Designing a minibinder against a thioesterase domain-containing protein

A phenylalanine sits in a loop of our target, a thioesterase domain-containing protein, between a helix and a strand. We approach this site with a 63-residue minibinder.

Target sequence: MALEDFPEPLLHTIGFSSLLKTDPEAGTARVRFIARPEFAHTNGTIVQGGIITAWLDNAMAFAVVGRDPSAALASLELKVSFLERVGVETFEVEARIVRWGRSIVFLEADLWAADGRLLARASSTGKLLRVAA

Starting binder: MWKLKSISFKIKKNEWGEFSLRADITEVDDGGKIRRFSQMRAMLPTLEEAIEEAKEVAKEAMQ

Modelled complex:
Amino acid sequence: MALEDFPEPLLHTIGFSSLLKTDPEAGTARVRFIARPEFAHTNGTIVQGGIITAWLDNAMAFAVVGRDPSAALASLELKVSFLERVGVETFEVEARIVRWGRSIVFLEADLWAADGRLLARASSTGKLLRVAA
Amino acid sequence: MWKLKSISFKIKKNEWGEFSLRADITEVDDGGKIRRFSQMRAMLPTLEEAIEEAKEVAKEAMQ
């Protein structure tokens, strides 16, 4: 799967702004998301946890594809810890491959505020699917 | 020391009329080893803005 083949309607829907960098050797991806008021629940001030989850999950998928474009990620488990409230602001997610197995990959991702506060953290187990080069 | 070997840009227009930019950067070190990075920008309202983002990415790649 090429990086630009991620479904653009979905990326737009969740406020994707930029893939700031993939680093295939480190197994990392850094992604910018811009929250919108429609992502926030009552009062329009706190981003809904499902949106935050989508950001973390999307960034982990970018780390996989950035490492190996012949692979696609099928998520099997996703655990998210919501550490602080997330406002309607701009955020960055750093995702990293913890272990690249033969068919199973382990990933982590962190959601950072612009001021450096850690707002959420995820871990994931996924299956690597192979696609034609 | 890693030096820029090549950079490619792809700009797409989506069904909402917004533009995205993909950049693929290849670097080579003194020993001939290759490494690759990718970047992408989205939610760009005009083609001109996508081109300006490509210029910024190119400046960063030249370090």

Every structure and outcome here is computed, and none has been measured. Each variant mutates the template, meaning the best binder so far. Initially that is the starting design, which has no reliable placement on the target.

1. Problem: What follows from tyrosine in place of Trp16, phenylalanine in place of Met40 and leucine in place of Met62? Solution: Binding is predicted to improve, and this becomes the template. On the binder's third strand, Phe40 rests against target Glu4, Phe16 and Leu19, forming a backbone hydrogen bond with the last. Loop residue Tyr16 grazes target Pro9, and helical Leu62 makes no lasting contact. No mutation can be credited alone.

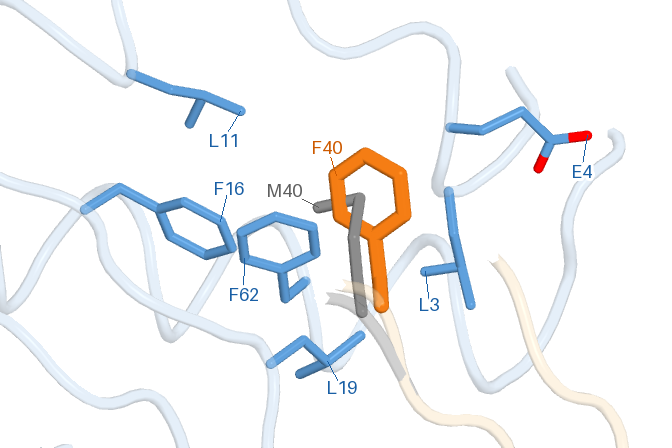
Phenylalanine in place of Met40 near target Phe16 and Leu19, with the old side chain gray, the new orange and target residues blue. The close-ups each come from a single predicted structure, whose polar contacts are dashed; only those that persist from model to model count as bonds in the text.

2. Problem: What about lysine in place of Arg22, tryptophan in place of Arg35 and leucine in place of Phe40? Solution: The variant is far inferior by the score and cannot be placed reliably. Second-strand Arg22 had touched target Leu3 and formed a salt bridge with target Glu4, while third-strand Arg35 brushed target Glu25. Preserving charge at 22 and hydrophobicity at 40 is insufficient in this combination.

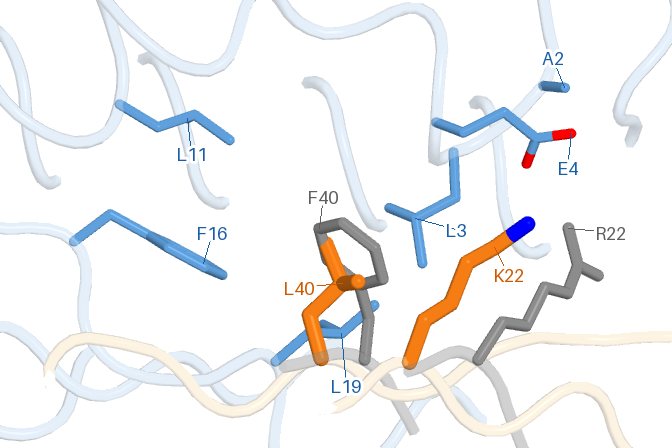
Leucine in place of Phe40 and lysine in place of Arg22, near target Glu4 and Phe16.

3. Problem: And phenylalanine in place of Arg22, with aspartate in place of Phe40? Solution: This is predicted to be severely damaging, leaving no credible pose. Plausibly, phenylalanine cannot replace the salt bridge, and aspartate's charge suits neither target Glu4 nor the hydrophobic patch.

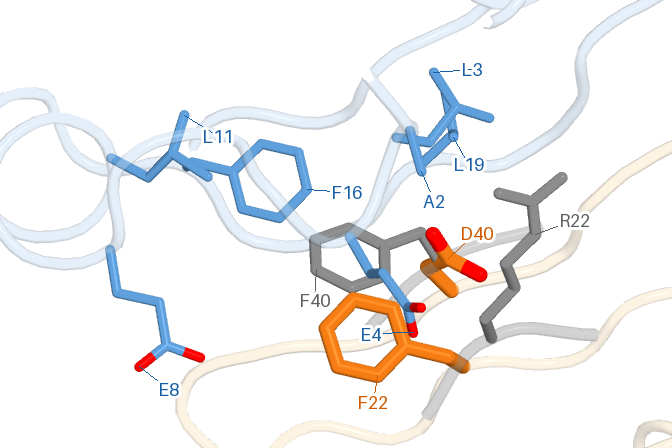
Aspartate in place of Phe40 and phenylalanine in place of Arg22, near target Glu4 and Leu19.

4. Problem: Suppose we put glutamate in place of Arg22, leucine in place of Phe37 and tryptophan in place of Ala42? Solution: Predicted binding weakens greatly, with no dependable placement. On the third strand, Phe37 had met target Lys21 and Asp23, and Ala42 target Phe16. Glutamate may repel target Glu4, and tryptophan may be too bulky.

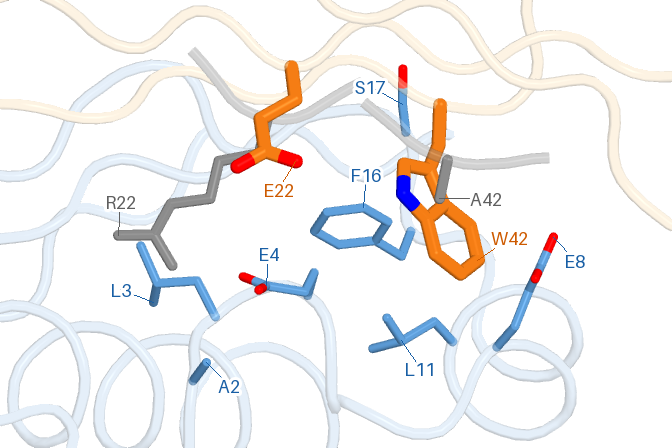
Tryptophan in place of Ala42 and glutamate in place of Arg22, near target Glu4 and Phe16.

5. Problem: How do phenylalanine in place of Asp24 and isoleucine in place of Met43 fare? Solution: They are predicted to stabilize the complex greatly, and both enter the template. Third-strand Ile43 keeps methionine's contacts with target Leu11 and His12, adding target Phe16 and a backbone hydrogen bond to target Ser17. Isoleucine's preference for strands may help, although second-strand position 24, without steady contact before or after, could act indirectly. The binder shifts: Tyr16 and Glu18 engage target His12, and Ser20 bonds to target Glu8. Lys10 and Lys12 lose salt bridges to target Glu4 and Asp5, and Arg22 leaves target Leu3.

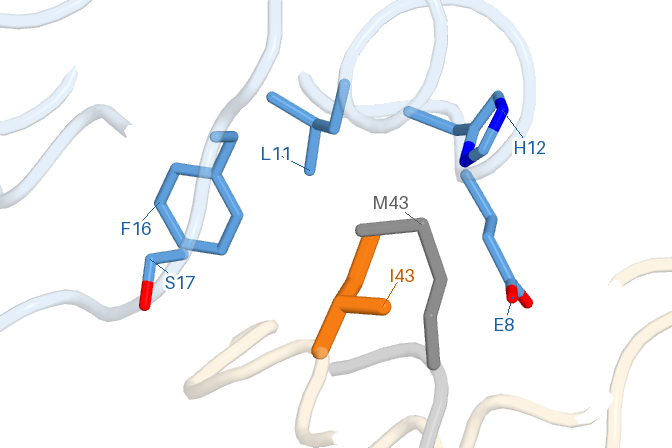
Isoleucine in place of Met43, near target Leu11, Phe16 and Ser17.

6. Problem: What happens with phenylalanine in place of Arg22 and tyrosine in place of Phe40? Solution: The pair is predicted to impair binding. Tyr40 keeps the packing against target Glu8, Leu11 and Phe16, but position 22 loses its faint contact with target Phe6, and Ile43 leaves target His12. The added hydroxyl may sit poorly in this largely hydrophobic spot.

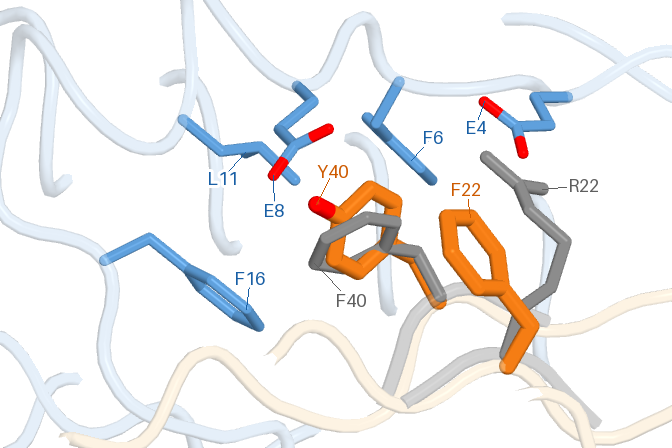
Tyrosine in place of Phe40 and phenylalanine in place of Arg22, near target Phe6 and Leu11.

7. Problem: What of proline in place of Phe37, valine in place of Ile43 and glutamine in place of Leu44? Solution: These third-strand mutations are predicted to destabilize the complex badly. Position 37 loses target Pro69, the shorter Val43 loses target Leu11 and His12, and position 44 grazes target Arg32 instead of Ser17. The pose shifts, bringing new contacts with target Pro9 and Phe6 but drawing Phe40 off target Glu8 and Leu11. Proline may also distort the strand.

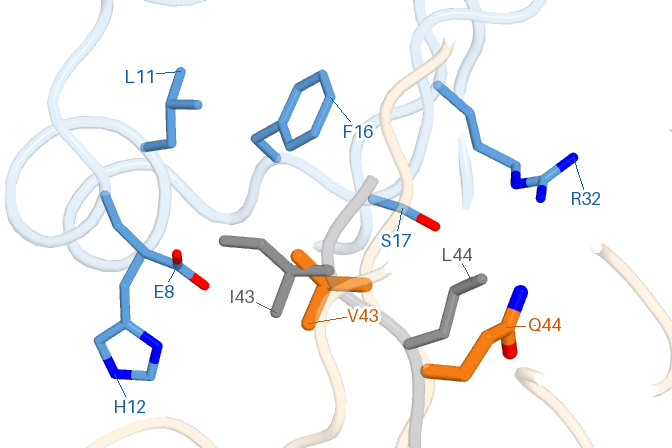
Valine in place of Ile43 and glutamine in place of Leu44, near target Phe16 and Arg32.

8. Problem: How about leucine in place of Ile43 and histidine in place of Leu44? Solution: Both are predicted to be tolerated, and the template stays. Leu43, equal in size to isoleucine, retains its contacts and adds target Glu8, while position 44 still brushes target Ser17. Glu18 gains packing on target His12, and Ser20 loses its bond to target Glu8.

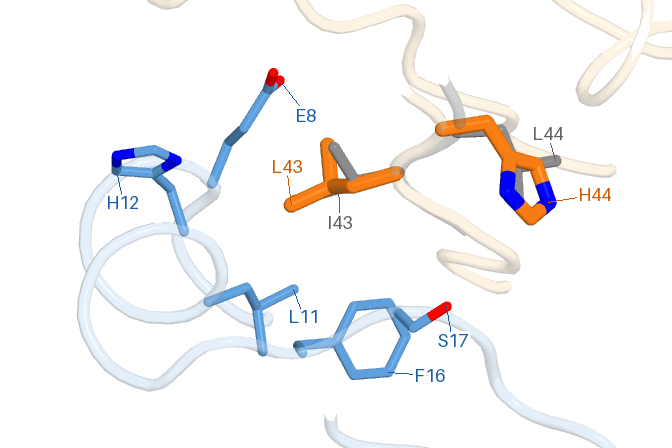
Leucine in place of Ile43 and histidine in place of Leu44, near target Leu11 and Ser17.

9. Problem: What do methionine in place of Tyr16 and lysine in place of Arg35 do? Solution: They are predicted to weaken binding sharply. Met16 still lies against target His12, but Lys35 loses arginine's contact with target Pro69. Perhaps arginine's flat guanidinium group matters beyond its charge, though losing the tyrosine ring could also contribute.

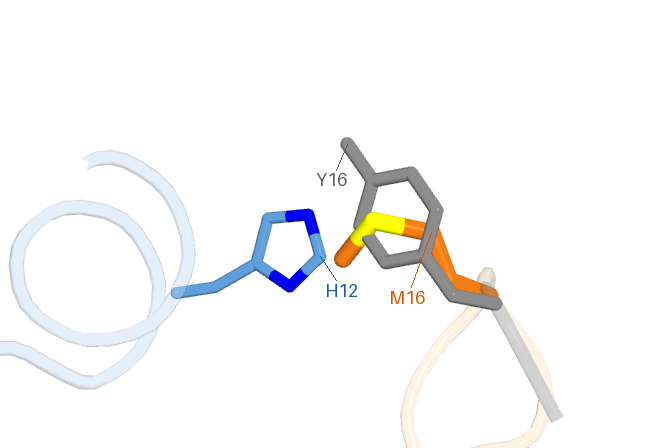
Methionine in place of Tyr16, beside target His12.

10. Problem: And glutamate in place of Lys5, glutamine in place of Glu15 and tyrosine in place of Phe19? Solution: The variant is about level by the score and is not kept. These first-strand, loop and second-strand positions have no steady target contact before or after.

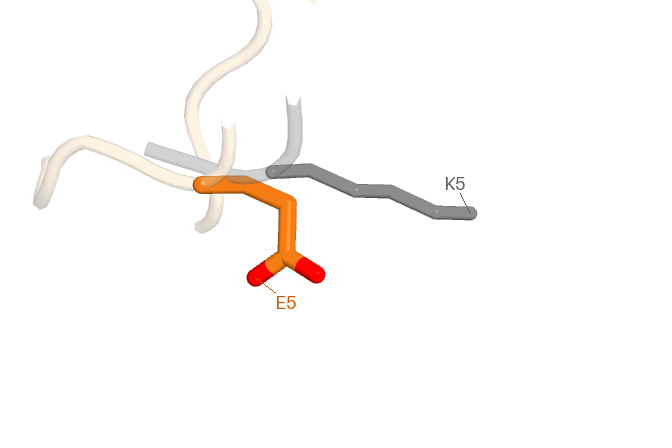
Glutamate in place of Lys5, with no target residue close enough to draw.

11. Problem: What comes of asparagine in place of Ser20, tyrosine in place of Phe40 and leucine in place of Arg41? Solution: The result is inferior by the score. Asn20 still bonds to target Glu8, but Tyr40 exchanges target Glu8 and Phe16 for Phe6. Leu41 keeps the backbone pairing with target Leu19 while losing arginine's packing and additional hydrogen bond there, a bond no hydrocarbon side chain can supply.

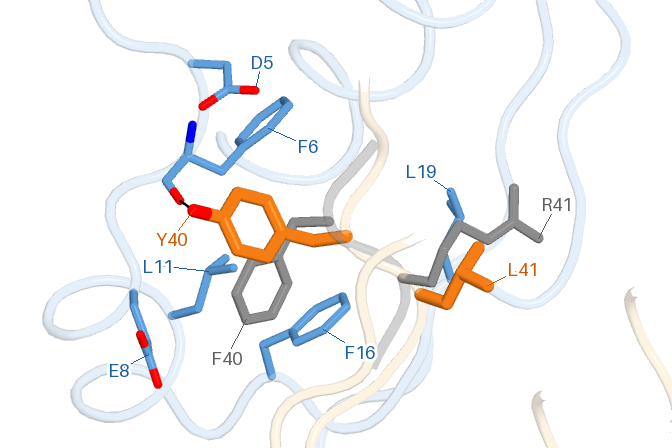
Tyrosine in place of Phe40 and leucine in place of Arg41, near target Phe6 and Leu19.

12. Problem: Suppose lysine in place of Arg22 accompanies tyrosine in place of Phe40? Solution: Predicted binding is heavily impaired. Both new residues meet target Glu4, and Tyr40 leaves target Glu8 and Phe16. Despite gains elsewhere, Arg35 and Phe37 release target Pro69 and Arg41 stops packing against target Leu19, suggesting a poorly seated strand.

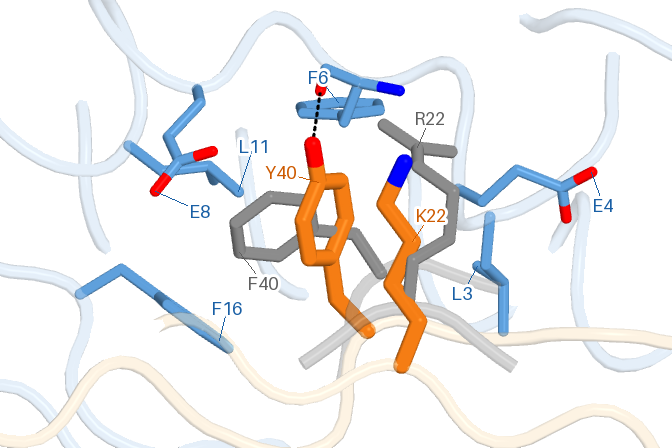
Tyrosine in place of Phe40 and lysine in place of Arg22, near target Glu4 and Leu11.

13. Problem: What about isoleucine in place of Arg35 and valine in place of Ile43? Solution: The combination is predicted to be very damaging, and no trustworthy pose emerges. Shorter side chains may fail to reach target Pro69 from 35, or target Leu11 and His12 from 43.

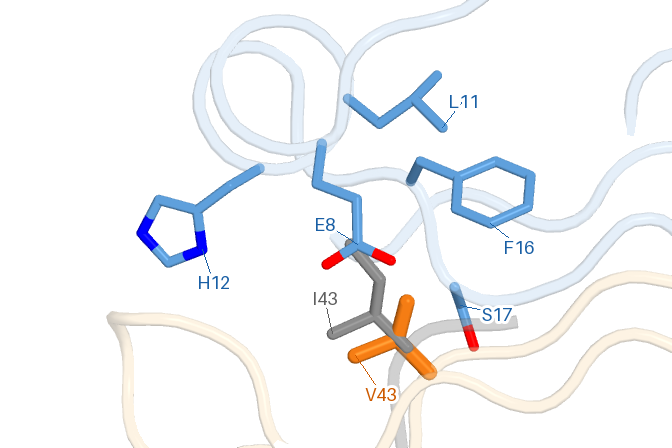
Valine in place of Ile43, near target Leu11, His12 and Phe16.

14. Problem: How do glutamine in place of Glu18, histidine in place of Phe37 and methionine in place of Leu44 fare? Solution: By the score they are far inferior, with placement uncertain. Second-strand Glu18 had hydrogen-bonded to target His12, and Phe37 had rested on target Pro69. A neutral amide and a more polar ring may serve those partners less well.

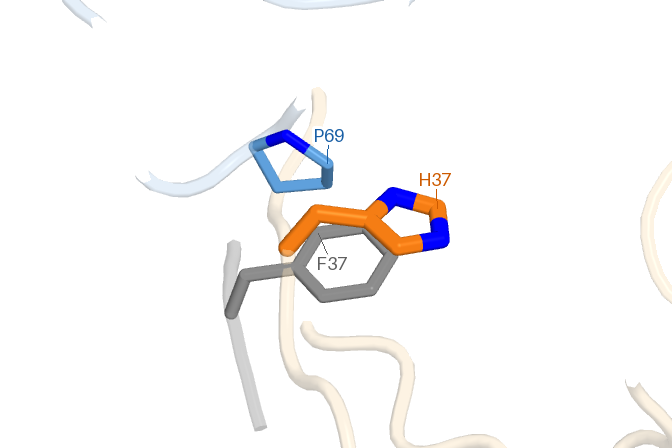
Histidine in place of Phe37 near target Pro69, with the variant laid onto the template's pose.

15. Problem: What follows from proline in place of Glu18 and asparagine in place of Glu60? Solution: The complex is predicted to be greatly destabilized, with no convincing pose. Proline cannot reproduce the bond to target His12 and may disrupt its own strand. Helical Glu60 had only skimmed target Leu20 and Lys21.

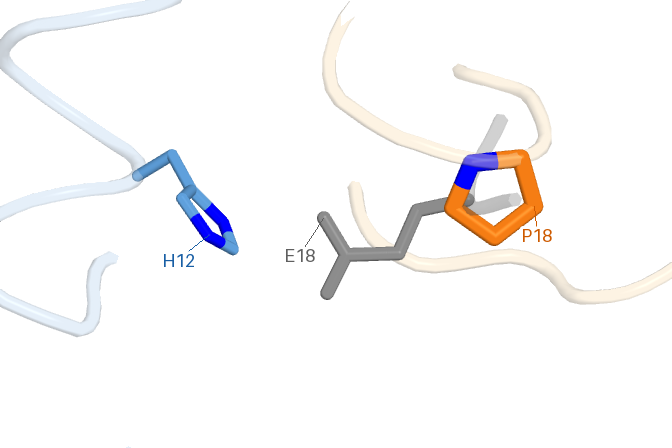
Proline in place of Glu18, beside target His12.

16. Problem: And glutamine in place of Glu27, methionine in place of Phe40 and aspartate in place of Glu60? Solution: Together they are predicted to be advantageous, and the template adopts them. The restored Met40 keeps phenylalanine's packing on target Glu8, Leu11 and Phe16, and its backbone gains a hydrogen bond to target Asp5, although Ile43 leaves target His12. Neither second-strand Gln27 nor Asp60 steadily touches the target. Flexible methionine may suit the shifted pose, but its effect is not isolated.

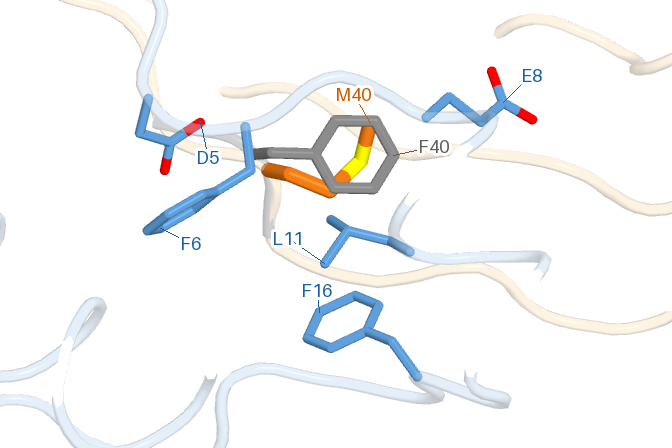
Methionine in place of Phe40, near target Asp5, Leu11 and Phe16.

17. Problem: What happens with leucine in place of Phe24 and tyrosine in place of Arg35? Solution: Binding is predicted to weaken drastically, and the placement becomes unreliable. Tyrosine may not reproduce arginine's fit against target Pro69. Phe24 had no steady partner, so contacts cannot explain any part it plays.

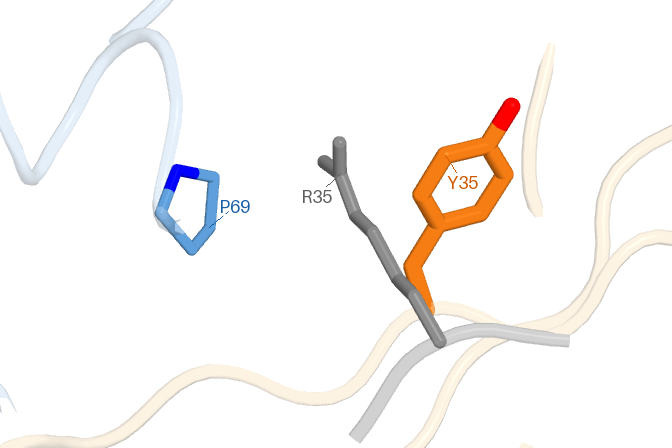
Tyrosine in place of Arg35 near target Pro69, with the variant laid onto the template's pose.

18. Problem: What of glutamine in place of Glu18 and leucine in place of Gln39? Solution: This variant is far inferior by the score and sits differently. Gln18 bonds to the backbone of target Ser17 instead of to target His12. Third-strand position 39, formerly grazing target Asp5, now lies against target Pro24 and Pro69. Either mutation could drive the move.

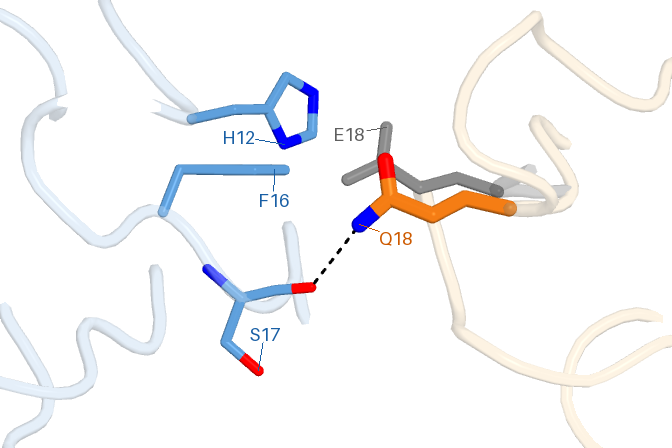
Glutamine in place of Glu18 near target His12 and Ser17, with the old binder laid onto the new pose.

The best design is variant 16, far superior to the start by the score and with a confidently predicted interface. It carries the mutations to Tyr16, Phe24, Gln27, Ile43, Asp60 and Leu62.

Final binder: MWKLKSISFKIKKNEYGEFSLRAFITQVDDGGKIRRFSQMRAILPTLEEAIEEAKEVAKDALQ

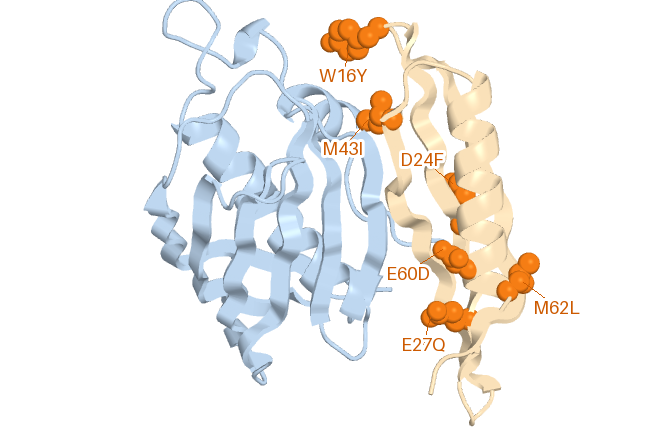
The final complex, with the target pale blue, the binder pale orange and side chains that differ from the start as orange spheres.

What, then, does this target want? The predictions favor a binder strand that pairs its backbone with target Leu3 through positions 36 and 38, target Leu19 through Arg41, and target Ser17 through position 43. They favor hydrophobic side chains over target Leu11 and Phe16: methionine or phenylalanine at 40, and isoleucine or leucine at 43. Around that core, they favor Arg35 and Phe37 against target Pro69, Tyr16 and Glu18 at target His12, hydrogen bonds from Asn14 and Ser20 to target Glu8, and a salt bridge from Arg22 to target Asp5.

The predictions argue against tyrosine, leucine or aspartate at 40, valine at 43, proline within strands, and replacing binder Glu18, Arg22, Arg35 or Phe37. Each of those changes came with other mutations, so individual blame remains an inference.